# Antibody Fv substitutions against a HicB family antitoxin

Target, a type II toxin-antitoxin system HicB family antitoxin from a Dehalococcoidia bacterium (residues unprefixed): MKAYKLQFVMYDPSESTEPDKYMAEIPALPGCRVWGDSPEETMDILQDVAAGIIETHVERGYELPDEVKDALIASEKSNELVVAV

Starting Fv (heavy chain H: and light chain L:, each numbered sequentially): VH: EVQLVESGGGVVQPGRSLRLSCAASGFEFSTSSLHWVRQAPGKGLEWVAVILRARDRTYYADSVKGRFTISRDNSKSTLYLQMNNLRAEDTAVYYCAREYYLLSPGGSNYISPLDYWGQGTLVTVSS VL: QSVLTQPPSVSAAPGQKVTISCSGSSSDVGDYGVSWYQQLPGTAPKLLIYDVSKRQSGIPDRFSGSKSGTSATLGITGLQTGDEADYYCGTYDYSKPRYVFGGGTKLTVL

Folding the sequences together gives this model.
Amino acid sequence: MKAYKLQFVMYDPSESTEPDKYMAEIPALPGCRVWGDSPEETMDILQDVAAGIIETHVERGYELPDEVKDALIASEKSNELVVAV
Amino acid sequence: EVQLVESGGGVVQPGRSLRLSCAASGFEFSTSSLHWVRQAPGKGLEWVAVILRARDRTYYADSVKGRFTISRDNSKSTLYLQMNNLRAEDTAVYYCAREYYLLSPGGSNYISPLDYWGQGTLVTVSS
Amino acid sequence: QSVLTQPPSVSAAPGQKVTISCSGSSSDVGDYGVSWYQQLPGTAPKLLIYDVSKRQSGIPDRFSGSKSGTSATLGITGLQTGDEADYYCGTYDYSKPRYVFGGGTKLTVL
């Protein structure tokens, strides 16, 4: 199992594009943006979407962005959690 | 080859329960978001529920919330739908489907089509 | 919020062209676009078009998709009797993880 260590940004509802929702995104995956009712829910959805995008690119043979390839953690013990900066 | 096979449909009386199964193969089941979608006879598609790959977070259509429970067993590569307190309007063919995520090259967001579907299992709730 | 509107039916003769519309909002069709699903009589739906205009593997190039504003369009050229089916647009509601389908369009090939 491969893991990626990616930067993310979390926005409070006052800065979100959806009313009363937290918003989060991964700058290295343009368009990977999600919303939720709490930071915890939003991070769960972001993890799900980011993992799905990466797996789809690998499955279909699409090139991943260089920043994502550089974020690869070579350990099978890698965590599934994306960590913010 | 990705395969999804539903089972467990049948005829039940209103107020009873039924559990549907969807056996999956040909992909990484534990890292996939999976959906149930239903279609009443002669009607369109209605989304029912999703279970996300991360932390098994679940979401439901309002029409089934509180009565249906989506779950999965990764060791058996099987998705489940527990349907309690069934009503006549729950009569439908139930499909399981795999969610697939793509970045849109010219878009500002991602997309998530349902790229593989099972053949469905019929649930009939007789009045 | 997420309501996708399709015409209930369309028809055209074999060999002709038909288009099927899917109207939504800026927060679904406008920002994300849609996917298109074909359901032949008595069968499960199958993915036809994704990411507005990309064909799923095995789908002939006479099927096409496009988007303008908050409306997406499925185009079918060189109509065949085997194209007679129900067609659904679908999109993900990104404000809450759930999938939304249009009401469907029955294509009749006369």

Every structure and binding outcome here comes from computation, not measurement.

## Mutant 1: H:R55N + H:Y110L

How does this pair look for binding, with the starting Fv as the template?

Result: Poor; predicted binding deteriorates. In CDR-H2, H:Asn55 trades arginine's salt bridge with Asp44 for a hydrogen bond to Gln47. In CDR-H3, H:Leu110 still packs against Val49 and Ile53 but loses tyrosine's backbone hydrogen bond to Gly31. Either loss could matter, and the template stays.

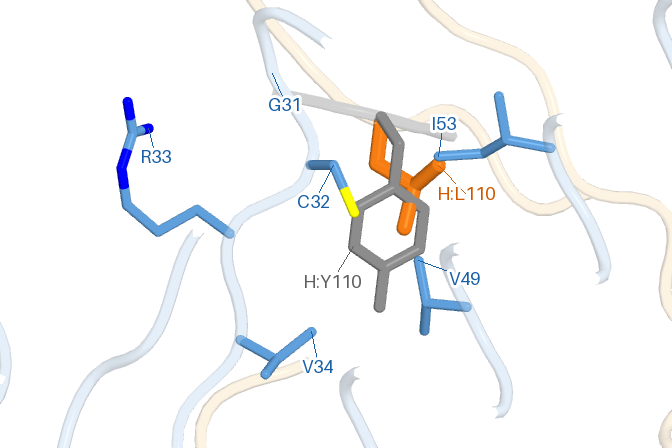
H:Y110L near Gly31, Val49 and Ile53, with the old side chain gray, the new one orange and target residues blue. Dashes in these pictures mark polar contacts in a single prediction; the discussion ignores those that don't recur across predictions.

## Mutant 2: H:R53T + H:L103R

Which direction does binding move with these substitutions?

Result: Sharply downward in the prediction, with no reliable docking. In the template, H:Arg53 lies against Asp48 and Ala51, while H:Leu103 nestles among Leu29, Gly31, Ile53 and His57. Putting a charge into that largely nonpolar patch is plausibly costly, though threonine may share the blame.

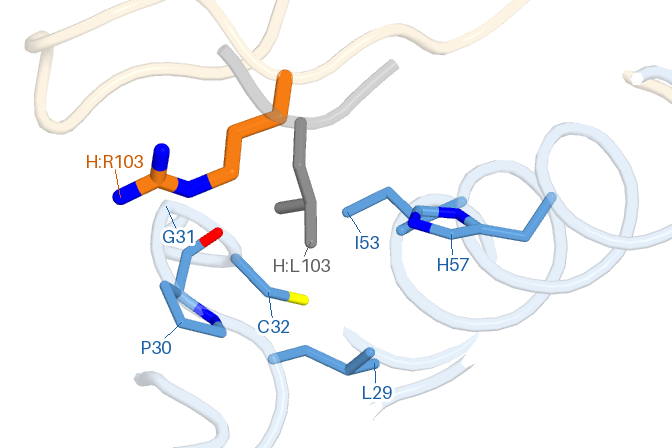
H:L103R beside Leu29, Gly31, Ile53 and His57.

## Mutant 3: H:Y101F + H:L103V

Is this CDR-H3 pair positive, negative or null for affinity?

Result: Negative, most likely, according to the model. H:Phe101 lacks the hydroxyl that bonds to Asp48 and, as the pose shifts, keeps only Gly52 from tyrosine's footprint on the target helix. The shorter H:Val103 reaches only Ile53. H:Ser33 also loses its bond to Asp48, so the disruption spreads beyond the substituted positions.

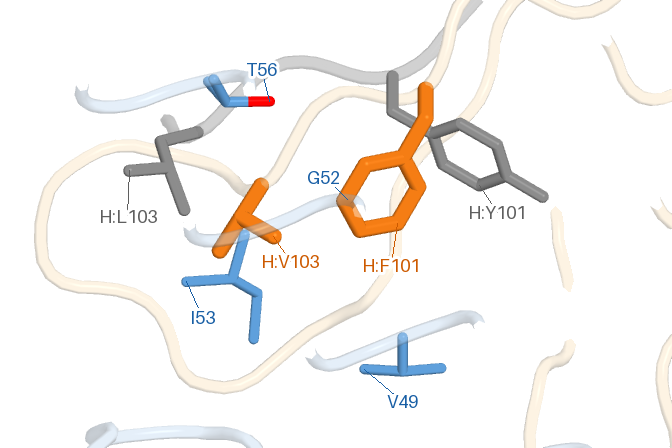
H:Y101F + H:L103V near Val49, Gly52, Ile53 and Thr56, with the old binder laid onto the new pose.

## Mutant 4: H:Y59L + L:Y50E

How does changing these tyrosines look for binding?

Result: Poor; computed binding weakens. H:Leu59 cannot reproduce tyrosine's hydrogen bond to Glu41 and only grazes it. In the light-chain framework, L:Glu50 exchanges a hydrogen bond to Tyr62 for a salt bridge with Arg60, which apparently does not offset the losses.

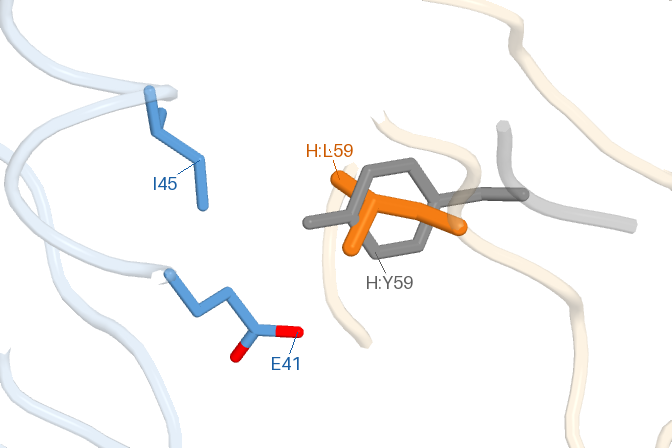
H:Y59L beside Glu41 and Ile45.

## Mutant 5: H:Y100K + H:Y110E

Which way does binding move with these charges in CDR-H3?

Result: Steeply downward in the model, which finds no dependable pose. Lysine replaces a ring resting on Thr56 and Arg60, and may repel that arginine. Glutamate replaces a ring against Val49 and Ile53, where burying a charge is probably unfavorable.

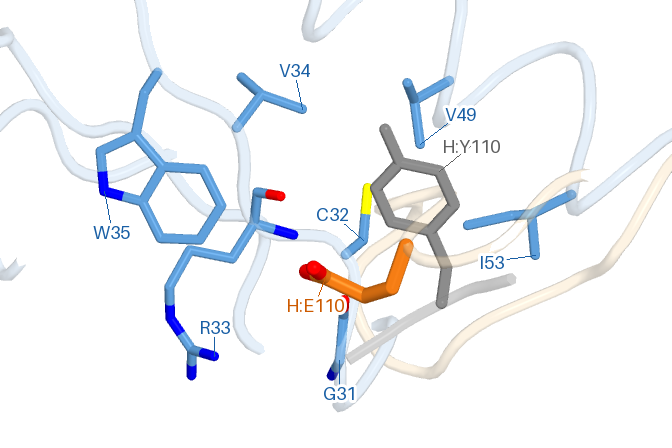
H:Y110E laid onto the template's pose, near Gly31, Val49 and Ile53.

## Mutant 6: H:A54V + H:Y100L

Rate this pair as positive, negative or null for affinity.

Result: Strongly positive in the prediction; this becomes the template. H:Val54 extends alanine's packing on Gln47 and Asp48 to Asp44. H:Leu100 still rests on Thr56 and Arg60, without tyrosine's hydrogen bond to the latter. H:Arg53 also gains a salt bridge with Glu55. A closer fit along the helix may explain the gain, but neither substitution is tested alone.

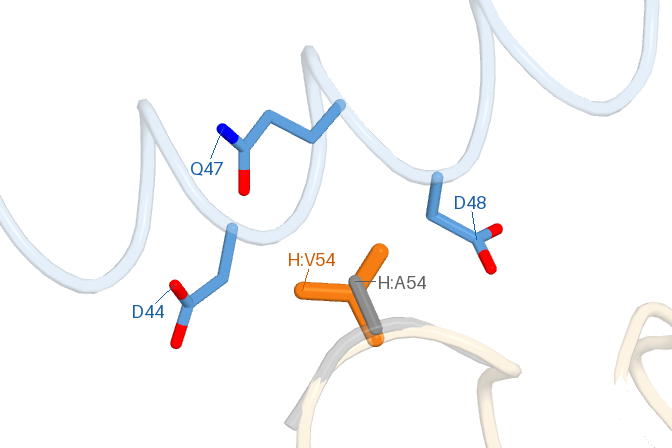
H:A54V beside Asp44, Gln47 and Asp48.

## Mutant 7: H:R55K + H:P105L

How does this combination look for binding?

Result: Very poor; predicted binding collapses, leaving no trustworthy pose. Lysine retains the charge that H:Arg55 offers Asp44, and H:Pro105 has no lasting target contact, so contacts do not explain this. Proline's rigid backbone may help shape CDR-H3.

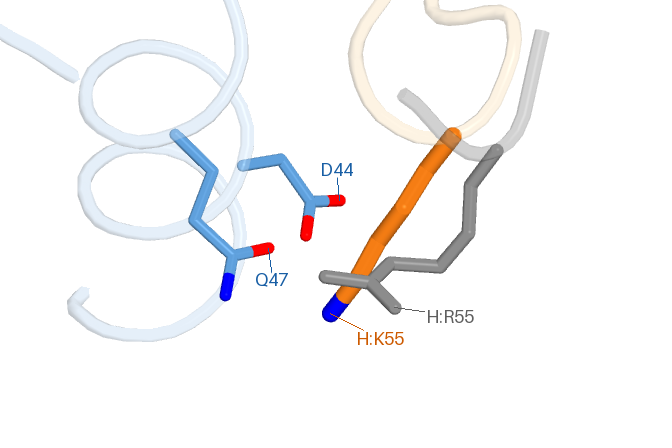
H:R55K laid onto the template's pose, beside Asp44 and Gln47.

## Mutant 8: H:L52N + H:L102M + H:Y110L

Which direction does binding take with this trio?

Result: Far downward, as modelled. H:Asn52 and H:Met102 keep the leucines' contacts with Asp48 and Tyr62, respectively. H:Leu110 again loses the backbone bond to Gly31. H:Gly107 picks that bond up, but H:Asn109 releases Arg33 and H:Leu103 leaves His57, suggesting a rearranged CDR-H3.

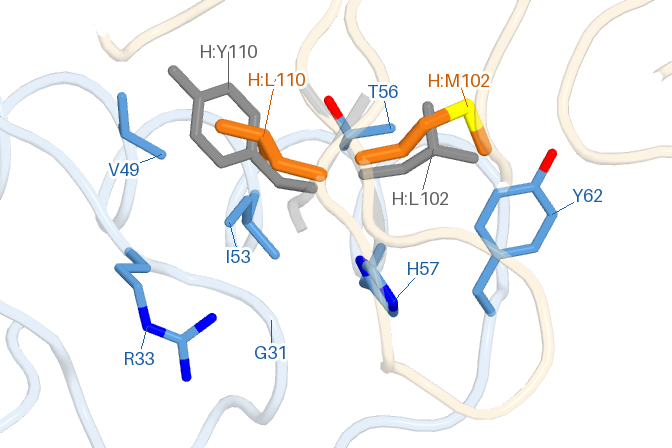
H:Y110L + H:L102M near Gly31, Val49, Ile53 and Tyr62.

## Mutant 9: H:R53Q + H:S108D

Are these substitutions positive, negative or null for affinity?

Result: Null, most likely; the prediction hardly moves and the template stays. H:Gln53 gives up arginine's salt bridges with Asp48 and Glu55 but preserves the packing and backbone bond at Asp48. H:Asp108, like serine, merely skims the target loop at Gly31. The charge at H:53 therefore seems dispensable.

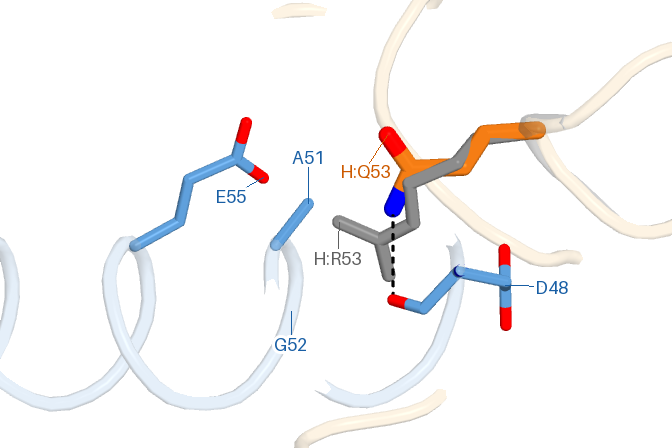
H:R53Q beside Asp48, Ala51 and Glu55.

## Mutant 10: H:T31K + H:Y110L

How does this pairing look for binding?

Result: Very poor; predicted binding falls substantially. In CDR-H1, H:Lys31 touches Glu55 but loses threonine's hydrogen bond and forms no salt bridge. H:Leu110 once more lacks the Gly31 bond. That repeated loss suggests an aromatic ring helps position the backbone here.

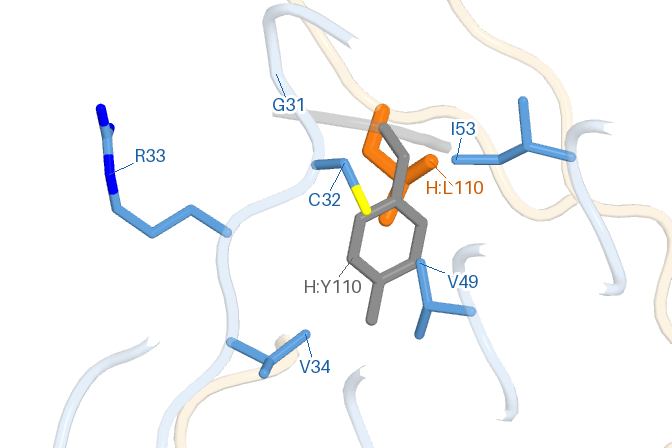
H:Y110L near Gly31, Arg33, Val49 and Ile53.

## Mutant 11: H:L52Y + H:V54N + H:L100N

Where does binding go with these substitutions?

Result: Sharply downward in the computation. H:Tyr52 and H:Asn54 only brush Asp48, where leucine and valine pack, and H:Ser33 and H:Arg53 lose their bonds to it. H:Asn100 gains a hydrogen bond to Thr56 but leaves Arg60. The loosened hold on Asp48 is a likely cause.

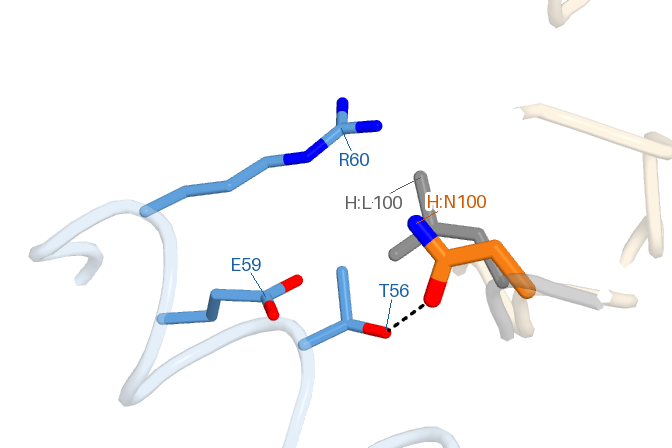
H:L100N beside Thr56, Glu59 and Arg60.

## Mutant 12: H:V54Y + H:R57L

Rate this CDR-H2 pair as positive, negative or null for affinity.

Result: Strongly negative, by prediction. H:Tyr54 keeps valine's contacts and adds a backbone bond to Asp48. H:Leu57, however, loses arginine's salt bridge with Asp44 and its packing on Glu41. A hydrocarbon probably suits this acidic stretch poorly, though tyrosine's bulk may also cost something.

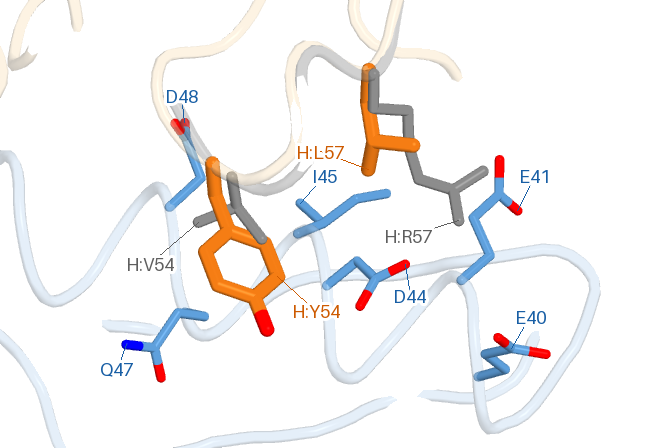
H:V54Y + H:R57L near Glu41, Asp44, Gln47 and Asp48.

## Mutant 13: H:R53Y + L:Y94W

How do these aromatic substitutions look for binding?

Result: Very poor; modelled binding drops steeply and no convincing complex emerges. The template has flexible H:Arg53 against Asp48, and L:Tyr94 of CDR-L3 against Trp35. Since glutamine is tolerated at H:53, shape seems a likelier problem than lost charge, and either new ring might fit badly.

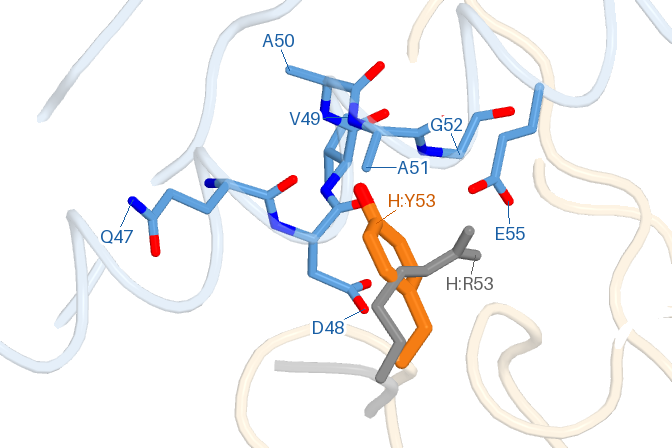
H:R53Y laid onto the template's pose, near Asp48, Ala51 and Glu55.

## Mutant 14: H:R55Y + H:L102F + H:L103P

In which direction do these changes move binding?

Result: Far downward in the prediction, without a credible pose. Tyrosine removes the charge facing Asp44, and phenylalanine enlarges the side chain against Tyr62. Proline shortens the reach toward Leu29 and Ile53 and may distort the backbone that bonds to His57. Their effects cannot be separated.

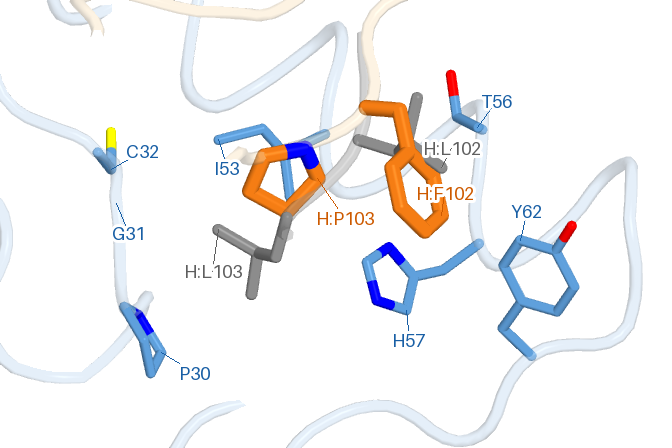
H:L103P + H:L102F near Ile53, His57 and Tyr62.

## Mutant 15: H:R98K + H:L103P

Is this combination positive, negative or null for affinity?

Result: Strongly negative, as computed. H:Lys98 preserves arginine's salt bridge with Glu59. H:Pro103 touches His57 but loses leucine's backbone bond to it and the packing on Leu29 and Ile53, while H:Asn109 releases Arg33. Proline is therefore the likelier cause.

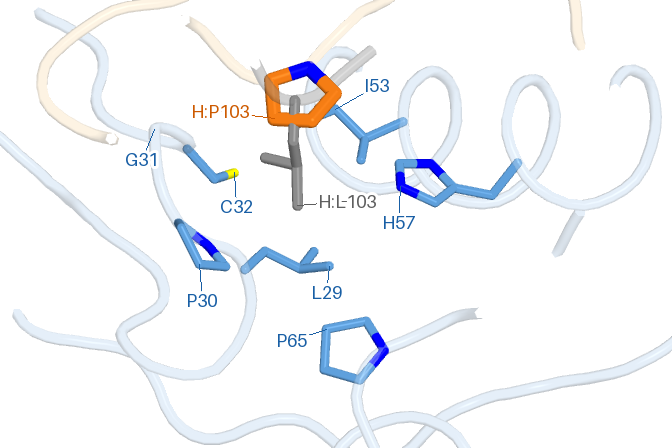
H:L103P beside Leu29, Ile53 and His57.

## Mutant 16: H:Y59H + L:S95A

How does this pair look for binding?

Result: Poor; predicted binding declines. L:Ala95 keeps serine's packing on Glu18 and backbone bond to Lys21. H:His59, like leucine earlier, scarcely reaches Glu41 and loses the hydrogen bond, suggesting that tyrosine's length and hydroxyl matter.

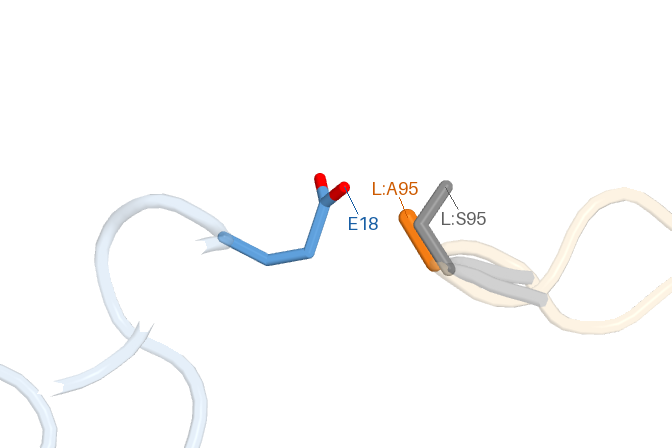
L:S95A beside Glu18.

## Mutant 17: H:R55K + H:Y101F + H:Y110F

Which direction does binding move with this trio?

Result: Upward in the prediction; this becomes the template. H:Lys55 keeps the Asp44 salt bridge and adds one with Glu40. H:Phe101 loses the bond to Asp48 but stays on Val49, Gly52 and Ile53. H:Phe110 leaves Ile53 yet retains Val49 and the Gly31 backbone bond. No substitution can claim the gain alone, but tolerance of H:R55K and H:Y101F here points suspicion at their earlier partners, H:P105L and H:L103V.

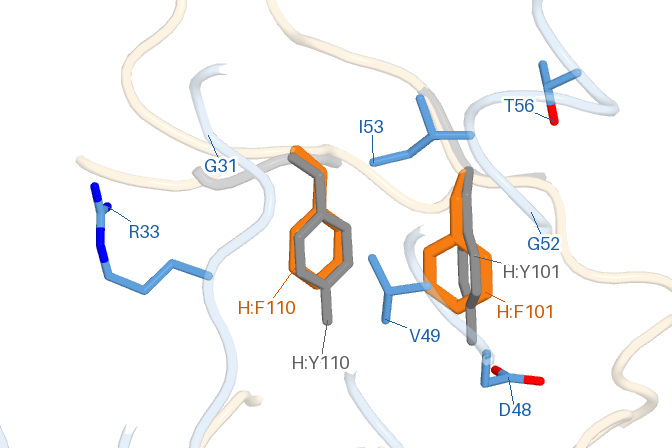
H:Y101F + H:Y110F near Gly31, Asp48, Val49, Gly52 and Ile53.

## What this target wants from a binder

The best design is mutant 17, carrying H:A54V + H:R55K + H:Y100L + H:Y101F + H:Y110F, with a confidently modelled interface and far better predicted binding than the start.

Its sequence: VH: EVQLVESGGGVVQPGRSLRLSCAASGFEFSTSSLHWVRQAPGKGLEWVAVILRVKDRTYYADSVKGRFTISRDNSKSTLYLQMNNLRAEDTAVYYCARELFLLSPGGSNFISPLDYWGQGTLVTVSS VL: QSVLTQPPSVSAAPGQKVTISCSGSSSDVGDYGVSWYQQLPGTAPKLLIYDVSKRQSGIPDRFSGSKSGTSATLGITGLQTGDEADYYCGTYDYSKPRYVFGGGTKLTVL

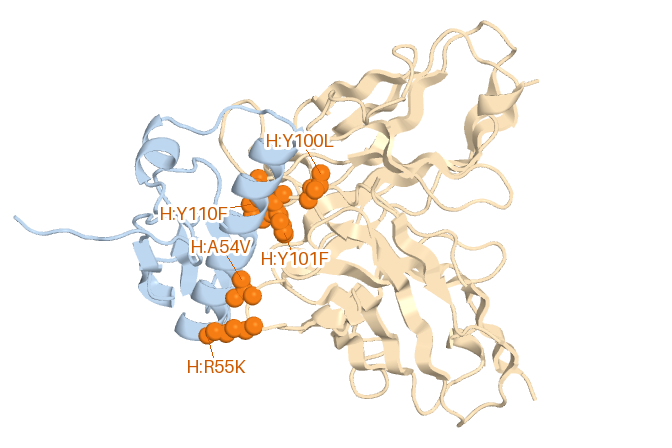
The whole final complex, with the target pale blue, the binder pale orange and side chains differing from the start as orange spheres.

Along the acidic stretch of helix from Glu40 to Asp48, the predictions favor positive side chains at H:55 and H:57, tyrosine at H:59 to reach Glu41, and aliphatic packing from H:Leu52 and H:Val54. H:Ser33 and the H:53 backbone hold Asp48, with arginine or glutamine acceptable at H:53.

Around Leu29, Val49, Ile53 and Thr56, they favor nonpolar CDR-H3 side chains: leucine at H:100 and H:103, and aromatic rings at H:101 and H:110, whose hydroxyls appear unnecessary. H:Leu102 on Tyr62 and L:Tyr94 on Trp35 pack at the edges.

The predictions argue against charges on the nonpolar patch, shorter side chains at H:59 or H:103, leucine at H:110 and, more tentatively, replacing H:Pro105. Each preference is inferred from substitutions made in combination.